A site built largely from β-strands poses an awkward chemical problem: its nonpolar and aromatic side chains lie among hydroxyl groups and charges, and a binder must displace water from them without leaving buried polar groups unpaired. The target here was a ketosteroid isomerase-like protein from Weeksellaceae, and the binder was an 89-residue helical minibinder.

Target sequence: MMITKKCVLPAIILGSLFLGGNNVKAQSKQEVSSAVTRKVFEHHMMAFSKGDVDETLKDYAEDAVIIVEGVNEKGYVKGLKEIKKQFETVYKDYFPPATTNLKVKTVTIVGEVAYLTWETSKTDFTTDTYIIRNGKIVAQTFAAKFK

Starting binder: MEEEEFEFSPEALEFLEQMAEPLAIIAYLHTKHMGVPKDERIEEFTKILAKMLGLDNPKAEERIREIMERALEGVEDEVEEAEEEEEED

The two are predicted to dock like this:
């Protein structure tokens, strides 16, 4: 493992998140309402339940990052083009709506964070977490324990 | 002190400081759900974040840990209040 000034690569990823949410710095501290977070989250769940890639993409900021465990070899997906490809694969291969018996277990909304746990016949346990700023998902994590 | 070459960029440090609160909330919720003992939660999430950032360096992990420890103060109460409100609905 080479250890050099590789912080530039991660910093570019982090910097893109700031650029994609350029107004977030001014208003992000205690001002993000749980109501705004919940509204974005609820739309996202509706789009996911329909397997609607175009509606799903409407929830993401332009340079959003999804940290993905178990369904993406690179471990993350960044930007709308890559996010679109990810959801096309998810809805076709991993969690197609017609054969996925999705059951929500918990939903917790705290400020700009939405935390979801759910399960399907394919998984023992699945989580999603969302950070929502300016009405868009700017960062997300996904982790699953497949049976 | 021979491995001084590691440095966070100013942008990475600012991101970590500005995202500290939502990351702490995520860390708390995720590790609680996974059953990670309370005294191990920060270390578990610090390793995940360092790996995400491509930082396989103990000094980077320690700085991330310090940021997360500070951000986690008060998060437990905040999350429990939110969870209680949702249970009542």
């Amino acid at each position: 493992m080479m250890i050099t000034k590789k912080c530039v690569l991660p910093a570019i990823i982090l910097g893109s998140l700031f650029l994609g949410g350029n107004n977030v710095k001014a208003q992000s501290k205690q001002e993000v309402s749980s109501a705004v977070t919940r509204k974005v989250f609820e739309h996202h769940m509706m789009a996911f339940s329909k397997g609607d890639v175009d509606e799903t993409l409407k929830d993401y900021a332009e340079d959003a990052v999804i940290i993905v465990e178990g369904v993406n070899e690179k471990g993350y997906v960044k930007g709308l083009k890559e996010i679109k490809k990810q959801f096309e694969t998810v809805y076709k291969d991993y969690f197609p709506p017609a054969t996925t018996n999705l059951k929500v277990k918990t939903v917790t909304i705290v400020g700009e964070v939405a935390y979801l746990t759910w399960e399907t016949s394919k998984t023992d346990f699945t989580t999603d977490t969302y950070i929502i700023r300016n009405g868009k998902i700017v960062a997300q994590t996904f982790a699953a324990k497949f049976k | 002190m021979e491995e001084e070459e590691f440095e966070f960029s100013p942008e990475a440090l600012e991101f970590l400081e500005q995202m500290a609160e939502p990351l702490a909330i995520i860390a708390y919720l995720h590790t609680k759900h996974m059953g990670v003992p309370k005294d191990e939660r920060i270390e578990e999430f610090t390793k995940i974040l360092a790996k995400m950032l491509g930082l396989d360096n103990p000094k980077a992990e320690e700085r991330i840990r310090e940021i997360m420890e500070r951000a986690l103060e008060g998060v437990e109460d905040e999350v429990e209040e939110a969870e209680e409100e949702e249970e009542e609905d």

All structures and effects on binding described here came from a predictive model, and none from an experiment. Each trial altered the parent sequence, meaning the best design up to that point.

The first trial made the substitution A82I in helix 4. The starting binder could not be placed reliably on the target, so its Ala82 had no assignable partner. Predicted binding stayed about the same. The isoleucine only grazed target Thr108 and Val110, apparently too little to anchor the binder, and it was not kept.

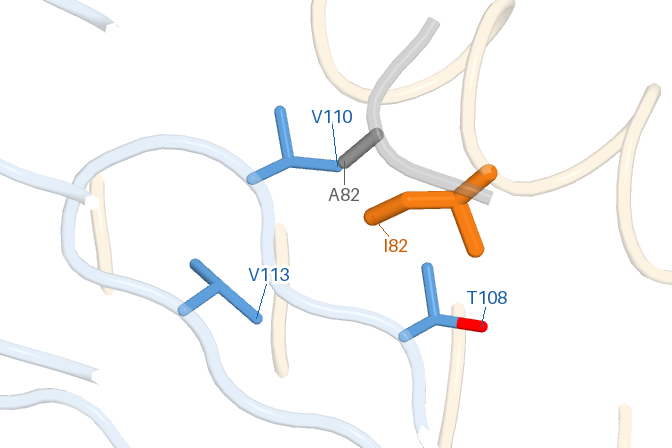
A82I near target Thr108, Val110 and Val113, with the old side chain gray, the new one orange and target residues blue. Dashes in these pictures mark polar contacts in a single prediction; some don't hold up in repeat predictions, and the text doesn't count them.

Trial 2 combined H30N in helix 1 with D77E in helix 4, again with no dependable contacts for the old residues. The pair was predicted to improve binding and entered the parent sequence. Binder Asn30 formed a hydrogen bond to target Tyr115, while binder Glu77 found no lasting partner. A compact amide suits a tyrosine hydroxyl, which makes the asparagine the likelier contributor, but neither substitution was tested alone.

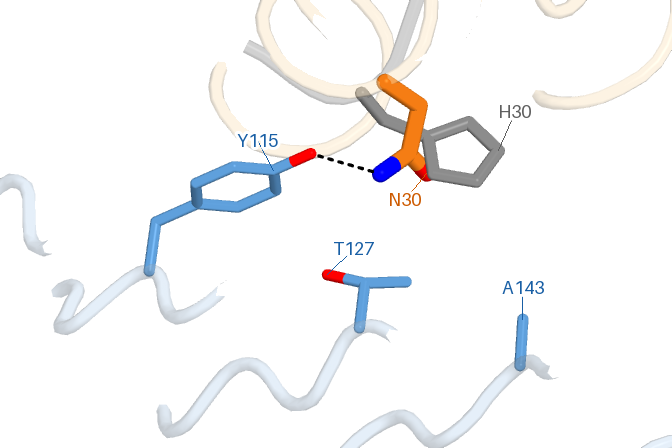
H30N with target Tyr115, Thr127 and Ala143.

In trial 3, Q18S shortened a helix 1 residue whose backbone was hydrogen-bonded to target Arg133. This was predicted to improve binding, and it was carried forward. Serine kept the backbone bond, while binder Lys51 lost its bond to the backbone of target Lys74. These contacts did not explain the gain.

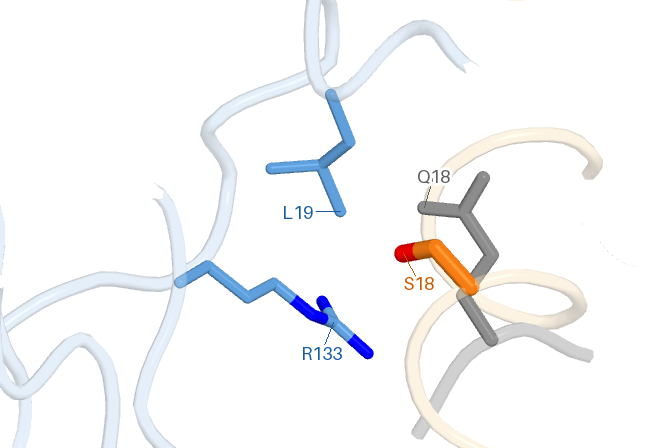
Q18S beside target Arg133 and Leu19.

Trial 4 introduced K51R in helix 2, where the lysine only brushed target Glu73, Lys74 and Tyr76. Binding was predicted to improve, so arginine stayed. It lay against target Lys74 and hydrogen-bonded to that residue's backbone. With its longer reach and several donor groups, arginine probably held this loop more readily than lysine could.

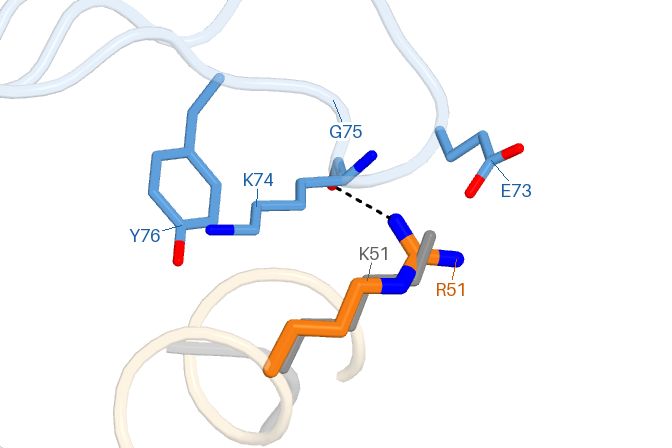
K51R with target Glu73, Lys74, Gly75 and Tyr76.

The substitution I48V, in trial 5, trimmed a helix 2 side chain that rested on target Ile67, Gly75 and Tyr76. Little changed in predicted binding, and the parent sequence kept isoleucine. Valine no longer reached the glycine but still met the other two residues, which suggested that a smaller branched hydrocarbon was sufficient.

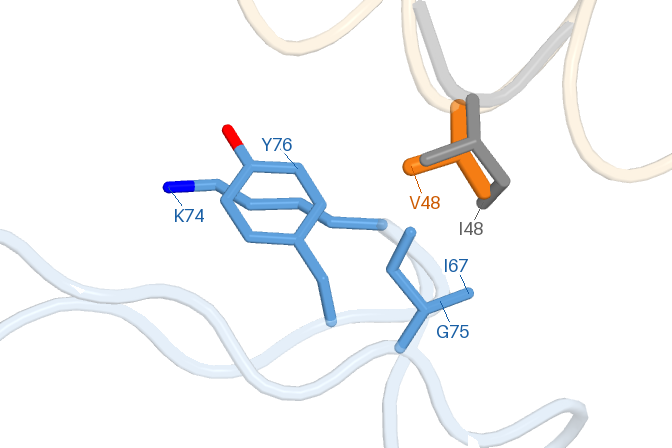
I48V among target Ile67, Lys74, Gly75 and Tyr76.

One helical turn along, trial 6 made M52L, replacing a methionine in contact with target Val65, Ile67 and Tyr76. The predicted effect was about neutral, and methionine remained. Leucine lost target Ile67 but covered the rest of this nonpolar patch, apparently enough in this sequence.

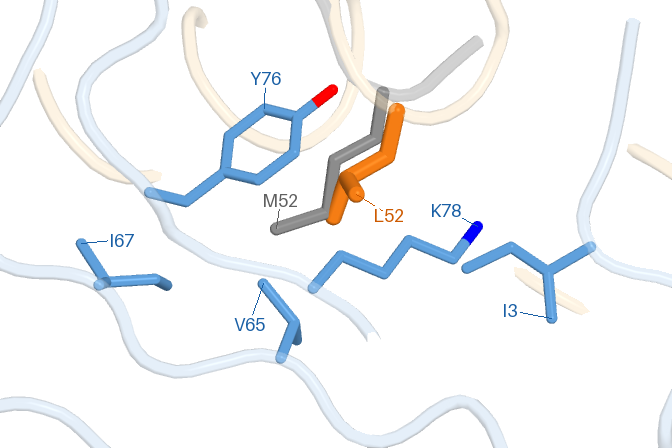
M52L near target Val65, Ile67 and Tyr76.

Trial 7 tested K47R at a helix 2 position with no persistent target contact. Predicted binding was essentially unchanged, and the substitution was dropped. Arginine found no partner either, although binder Glu44 now lay against target Glu69. Exchanging one positive group for another presumably mattered little where neither engaged the target.

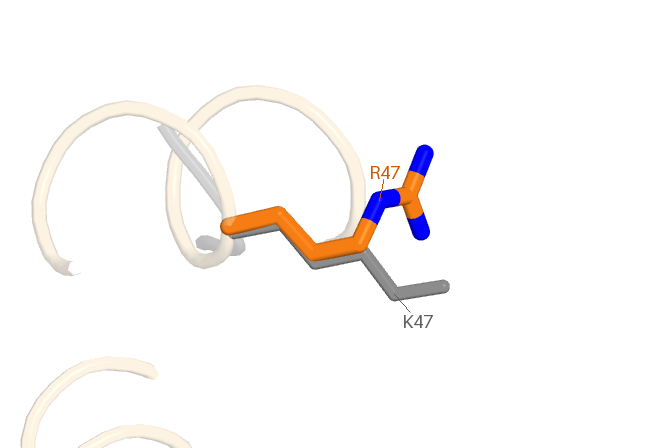
K47R, with no target residue near enough to show.

Trial 8 paired N30A with E44R. Binder Asn30 had been bonded to target Tyr115, and binder Glu44, in helix 2, had sat near the like charge of target Glu69. Together the substitutions were predicted to impair binding severely, and both were discarded. The binder no longer had a reliable placement. Losing the amide's hydrogen bond was a plausible cause, since the charge reversal should have eased repulsion, but the two effects were not separated.

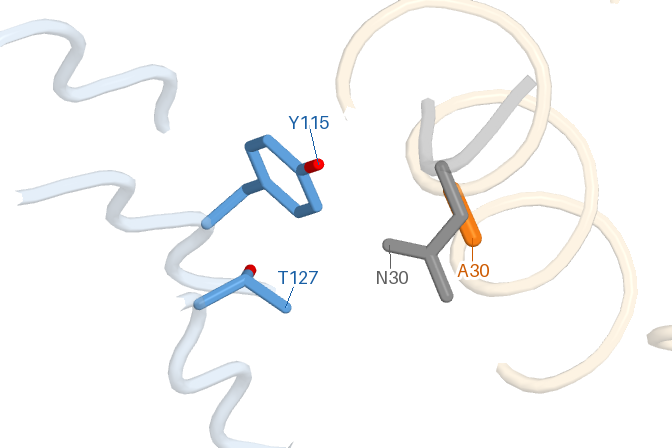
N30A overlaid on the earlier pose, with target Tyr115 and Thr127.

In trial 9, A82V enlarged an alanine that by now nestled against target Val110. The change was predicted to impair binding greatly and was rejected. The binder shifted, its new valine had no stable contact, and its Leu29 and Glu78 lost interactions with target Tyr115 and Val110, respectively. A branched side chain may have been too bulky here. Isoleucine had been tolerated earlier, but in a binder with no settled fit to disturb.

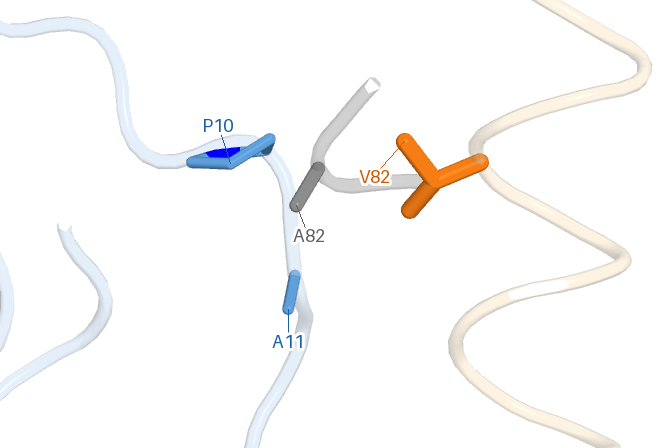
A82V near target Pro10 and Ala11, with the old binder overlaid on the new pose.

Trial 10 brought together M19L and E44S. Binder Met19, in helix 1, lightly touched target Ile131, Arg133 and Ala139, and binder Glu44 still faced target Glu69. The combination was predicted to improve binding and became the parent sequence. Leucine kept the same light contacts, serine had no regular partner, and binder Ile26 and Asn30 gained packing against target Tyr115. Relief of charge repulsion may have helped, though the leucine could also have contributed.

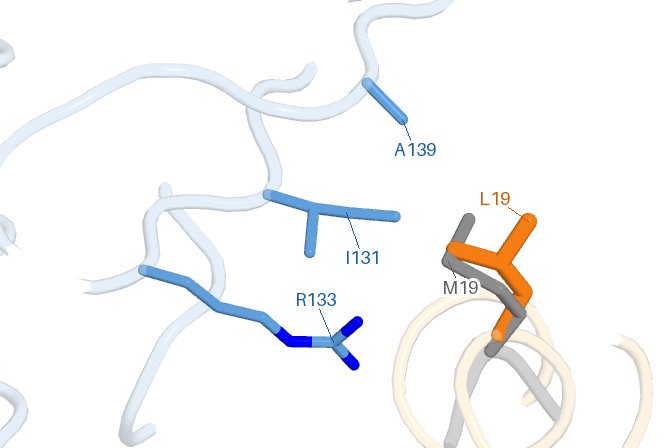
M19L with target Ile131, Arg133 and Ala139.

E73Y, in trial 11, replaced a binder loop glutamate that had no sustained contact with the target. Binding was predicted to be much impaired, so glutamate stayed. Tyrosine did not engage the target either, yet binder Ile26 lost its packing against target Val113 and Tyr115. The local contacts offered no explanation for this indirect effect.

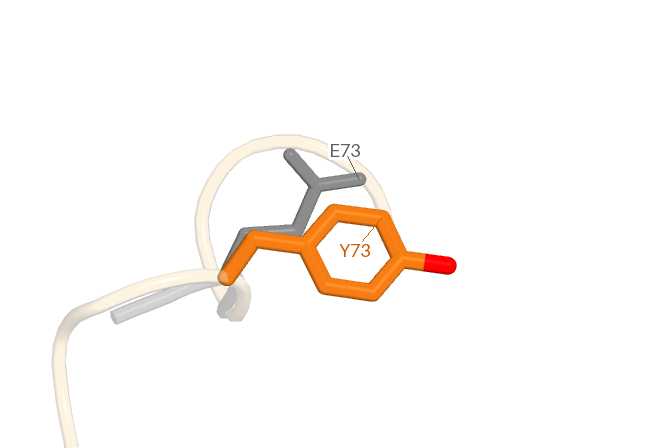
E73Y, with the old binder overlaid on the new pose and no target residue close by.

Trial 12 repeated M52L in the updated parent sequence, where the methionine still touched target Val65, Ile67 and Tyr76. This time it was predicted to impair binding sharply and was set aside. Leucine again missed target Ile67, and binder Arg51 also lost its packing against target Lys74. Flexible, unbranched methionine may have fitted the patch more dependably, with tolerance for leucine depending on the rest of the binder.

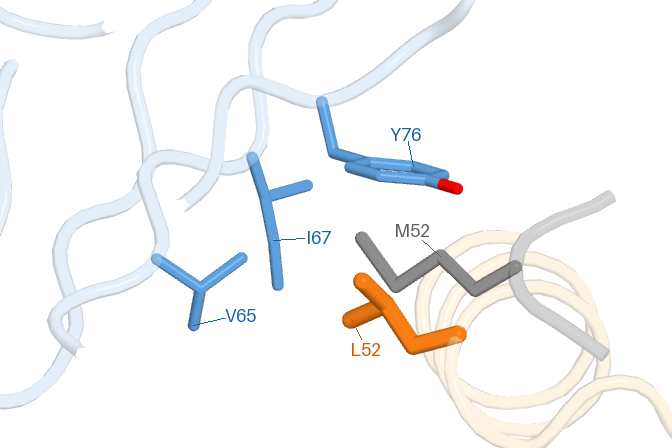
M52L against target Val65, Ile67 and Tyr76.

In trial 13, M34A cut back a helix 1 side chain lying across target Phe125 and Thr127. A large impairment of binding was predicted, and the parent sequence stood. Alanine reached only the phenylalanine, and binder Ile26 came away from target Val113 and Tyr115. Target Glu69 gained a salt bridge from binder Arg41 and a hydrogen bond from binder Ser44, but these apparently could not repay the lost packing.

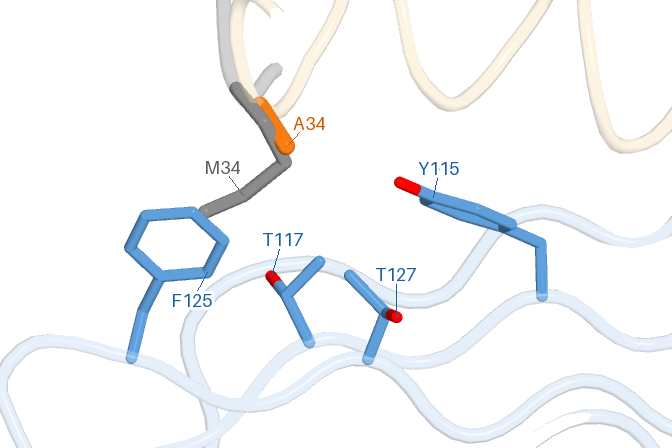
M34A with target Tyr115, Thr117, Phe125 and Thr127.

Trial 14 placed L29P in helix 1, where leucine leaned on target Thr108 and Tyr115. Proline was predicted to impair binding heavily and was not retained. No trustworthy bound arrangement emerged. Because proline lacks the backbone NH that a helix needs, it probably distorted this helix as well as removing the leucine's contacts.

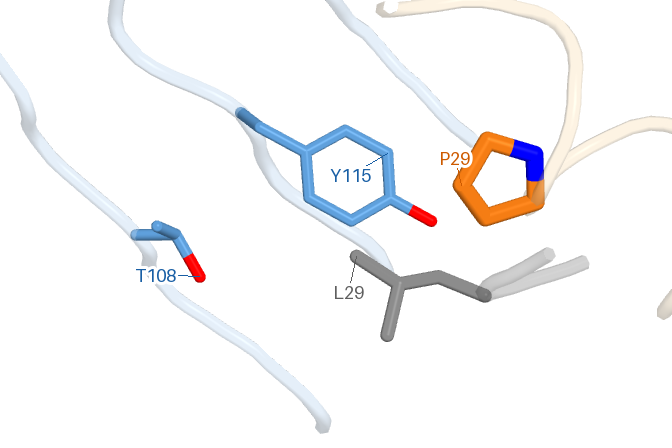
L29P overlaid on the earlier pose, beside target Thr108 and Tyr115.

With V79E, trial 15 changed a helix 4 valine that sat against target Val110. It was predicted to impair binding strongly, and valine was kept. The binder moved, the glutamate merely skimmed target Ile12, and binder Ile25 and Ile26 lost packing on the target's strands. The cost of burying a carboxylate against hydrocarbon was the likely reason.

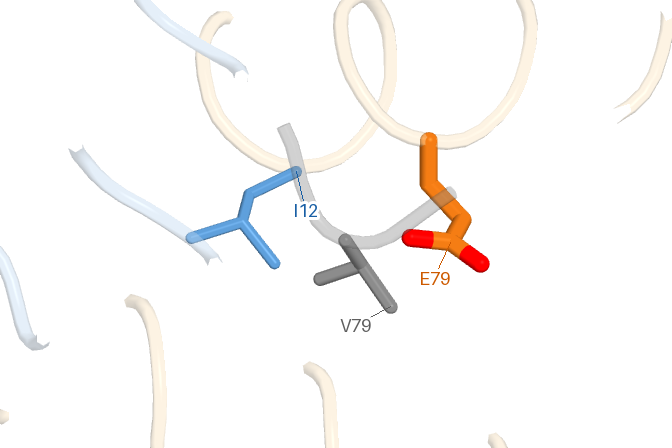
V79E near target Ile12, with the old binder overlaid on the new pose.

Trial 16 made E73F at the binder loop position that lacked a steady target partner. This was predicted to impair binding by a wide margin and was abandoned. Like tyrosine, phenylalanine made no lasting contact, while binder Ile26 lost target Val113 and Tyr115. An aromatic ring, or the missing charge, may have altered the loop, but the mechanism remained unclear.

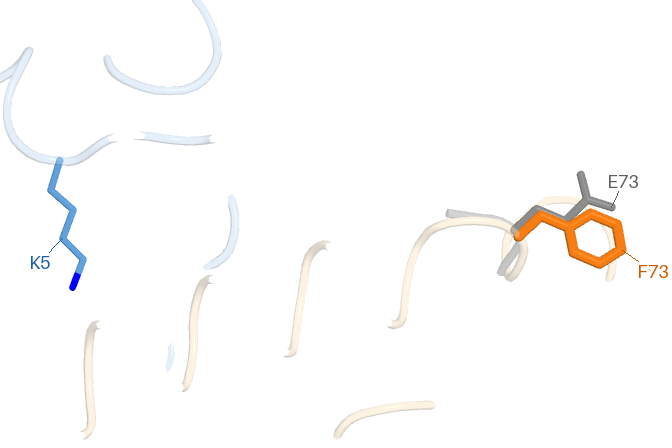
E73F with target Lys5.

Trial 17 combined E14Y and R51A. Binder Glu14, in helix 1, had no consistent target contact, whereas binder Arg51 held target Lys74 through packing and a bond to its backbone. The pair was predicted to impair binding greatly, and neither was kept. The binder docked differently, with the tyrosine unengaged and the alanine just reaching target Tyr76. Losing the arginine's hold was a reasonable explanation, although the tyrosine's share was unknown.

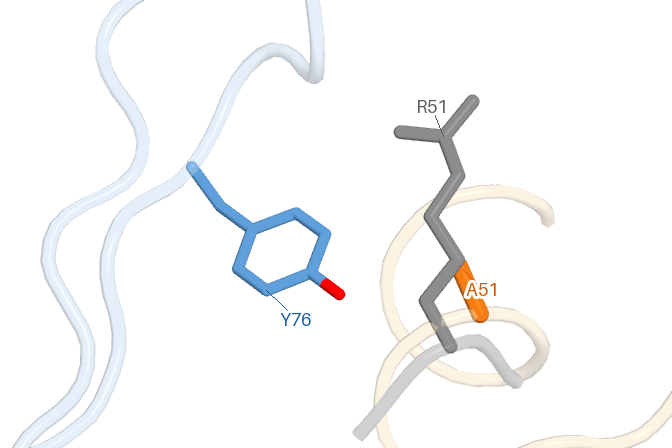
R51A near target Tyr76, with the old binder overlaid on the new pose.

In trial 18, M34A and R51K replaced the methionine on target Phe125 and Thr127 and the arginine on target Lys74. Predicted binding was severely impaired, and the variant was rejected. In a shifted pose, alanine kept only the phenylalanine, lysine bonded to the backbone of target Glu73, and binder Ile26 lost target Tyr115. New contacts with target Glu69 and Thr108 did not compensate. Since M34A alone had been very damaging, the loss could not be pinned on lysine.

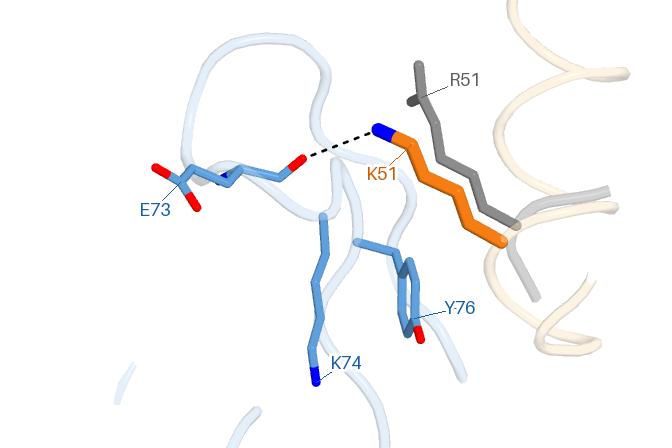
R51K with target Glu73, Lys74 and Tyr76.

The best design overall came from trial 10 and carried Q18S, M19L, H30N, E44S, K51R and D77E. It had a confidently modelled interface and was predicted to bind far better than the starting binder.

Final sequence: MEEEEFEFSPEALEFLESLAEPLAIIAYLNTKHMGVPKDERIESFTKILARMLGLDNPKAEERIREIMERALEGVEEEVEEAEEEEEED

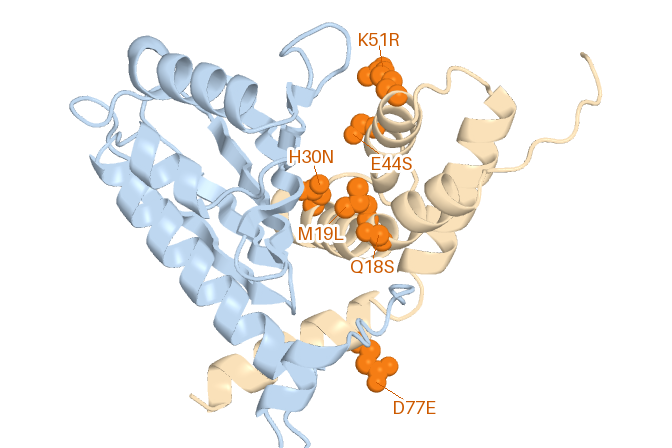
The final complex, with the target pale blue, the binder pale orange and side chains that differ from the start as orange spheres.

The predictions favored a binder whose helix 1 laid nonpolar side chains across the target's strands. Binder Pro22, Leu23, Ile25, Ile26 and Leu29 together covered target Thr108, Val110, Val113, Tyr115, Thr129 and Ile131, and the long binder Met34 reached target Phe125 and Thr127. Compact polar residues supplied hydrogen bonds, from binder Asn30 to target Tyr115 and from binder Ser18 to target Arg133.

In the binder's helix 2, the predictions favored arginine at 51 for the backbone of target Lys74, with isoleucine or valine at 48 and methionine at 52 for the patch around target Ile67. A neutral residue at binder position 44 may also have suited target Glu69. In helix 4, nonpolar Val79 and small Ala82 fitted against target Val110, while binder Glu86 paired with target Arg38. The binder changes to avoid, by these predictions, were proline at 29, alanine at 34, a negative charge at 79, added bulk at 82 and aromatic rings at loop position 73.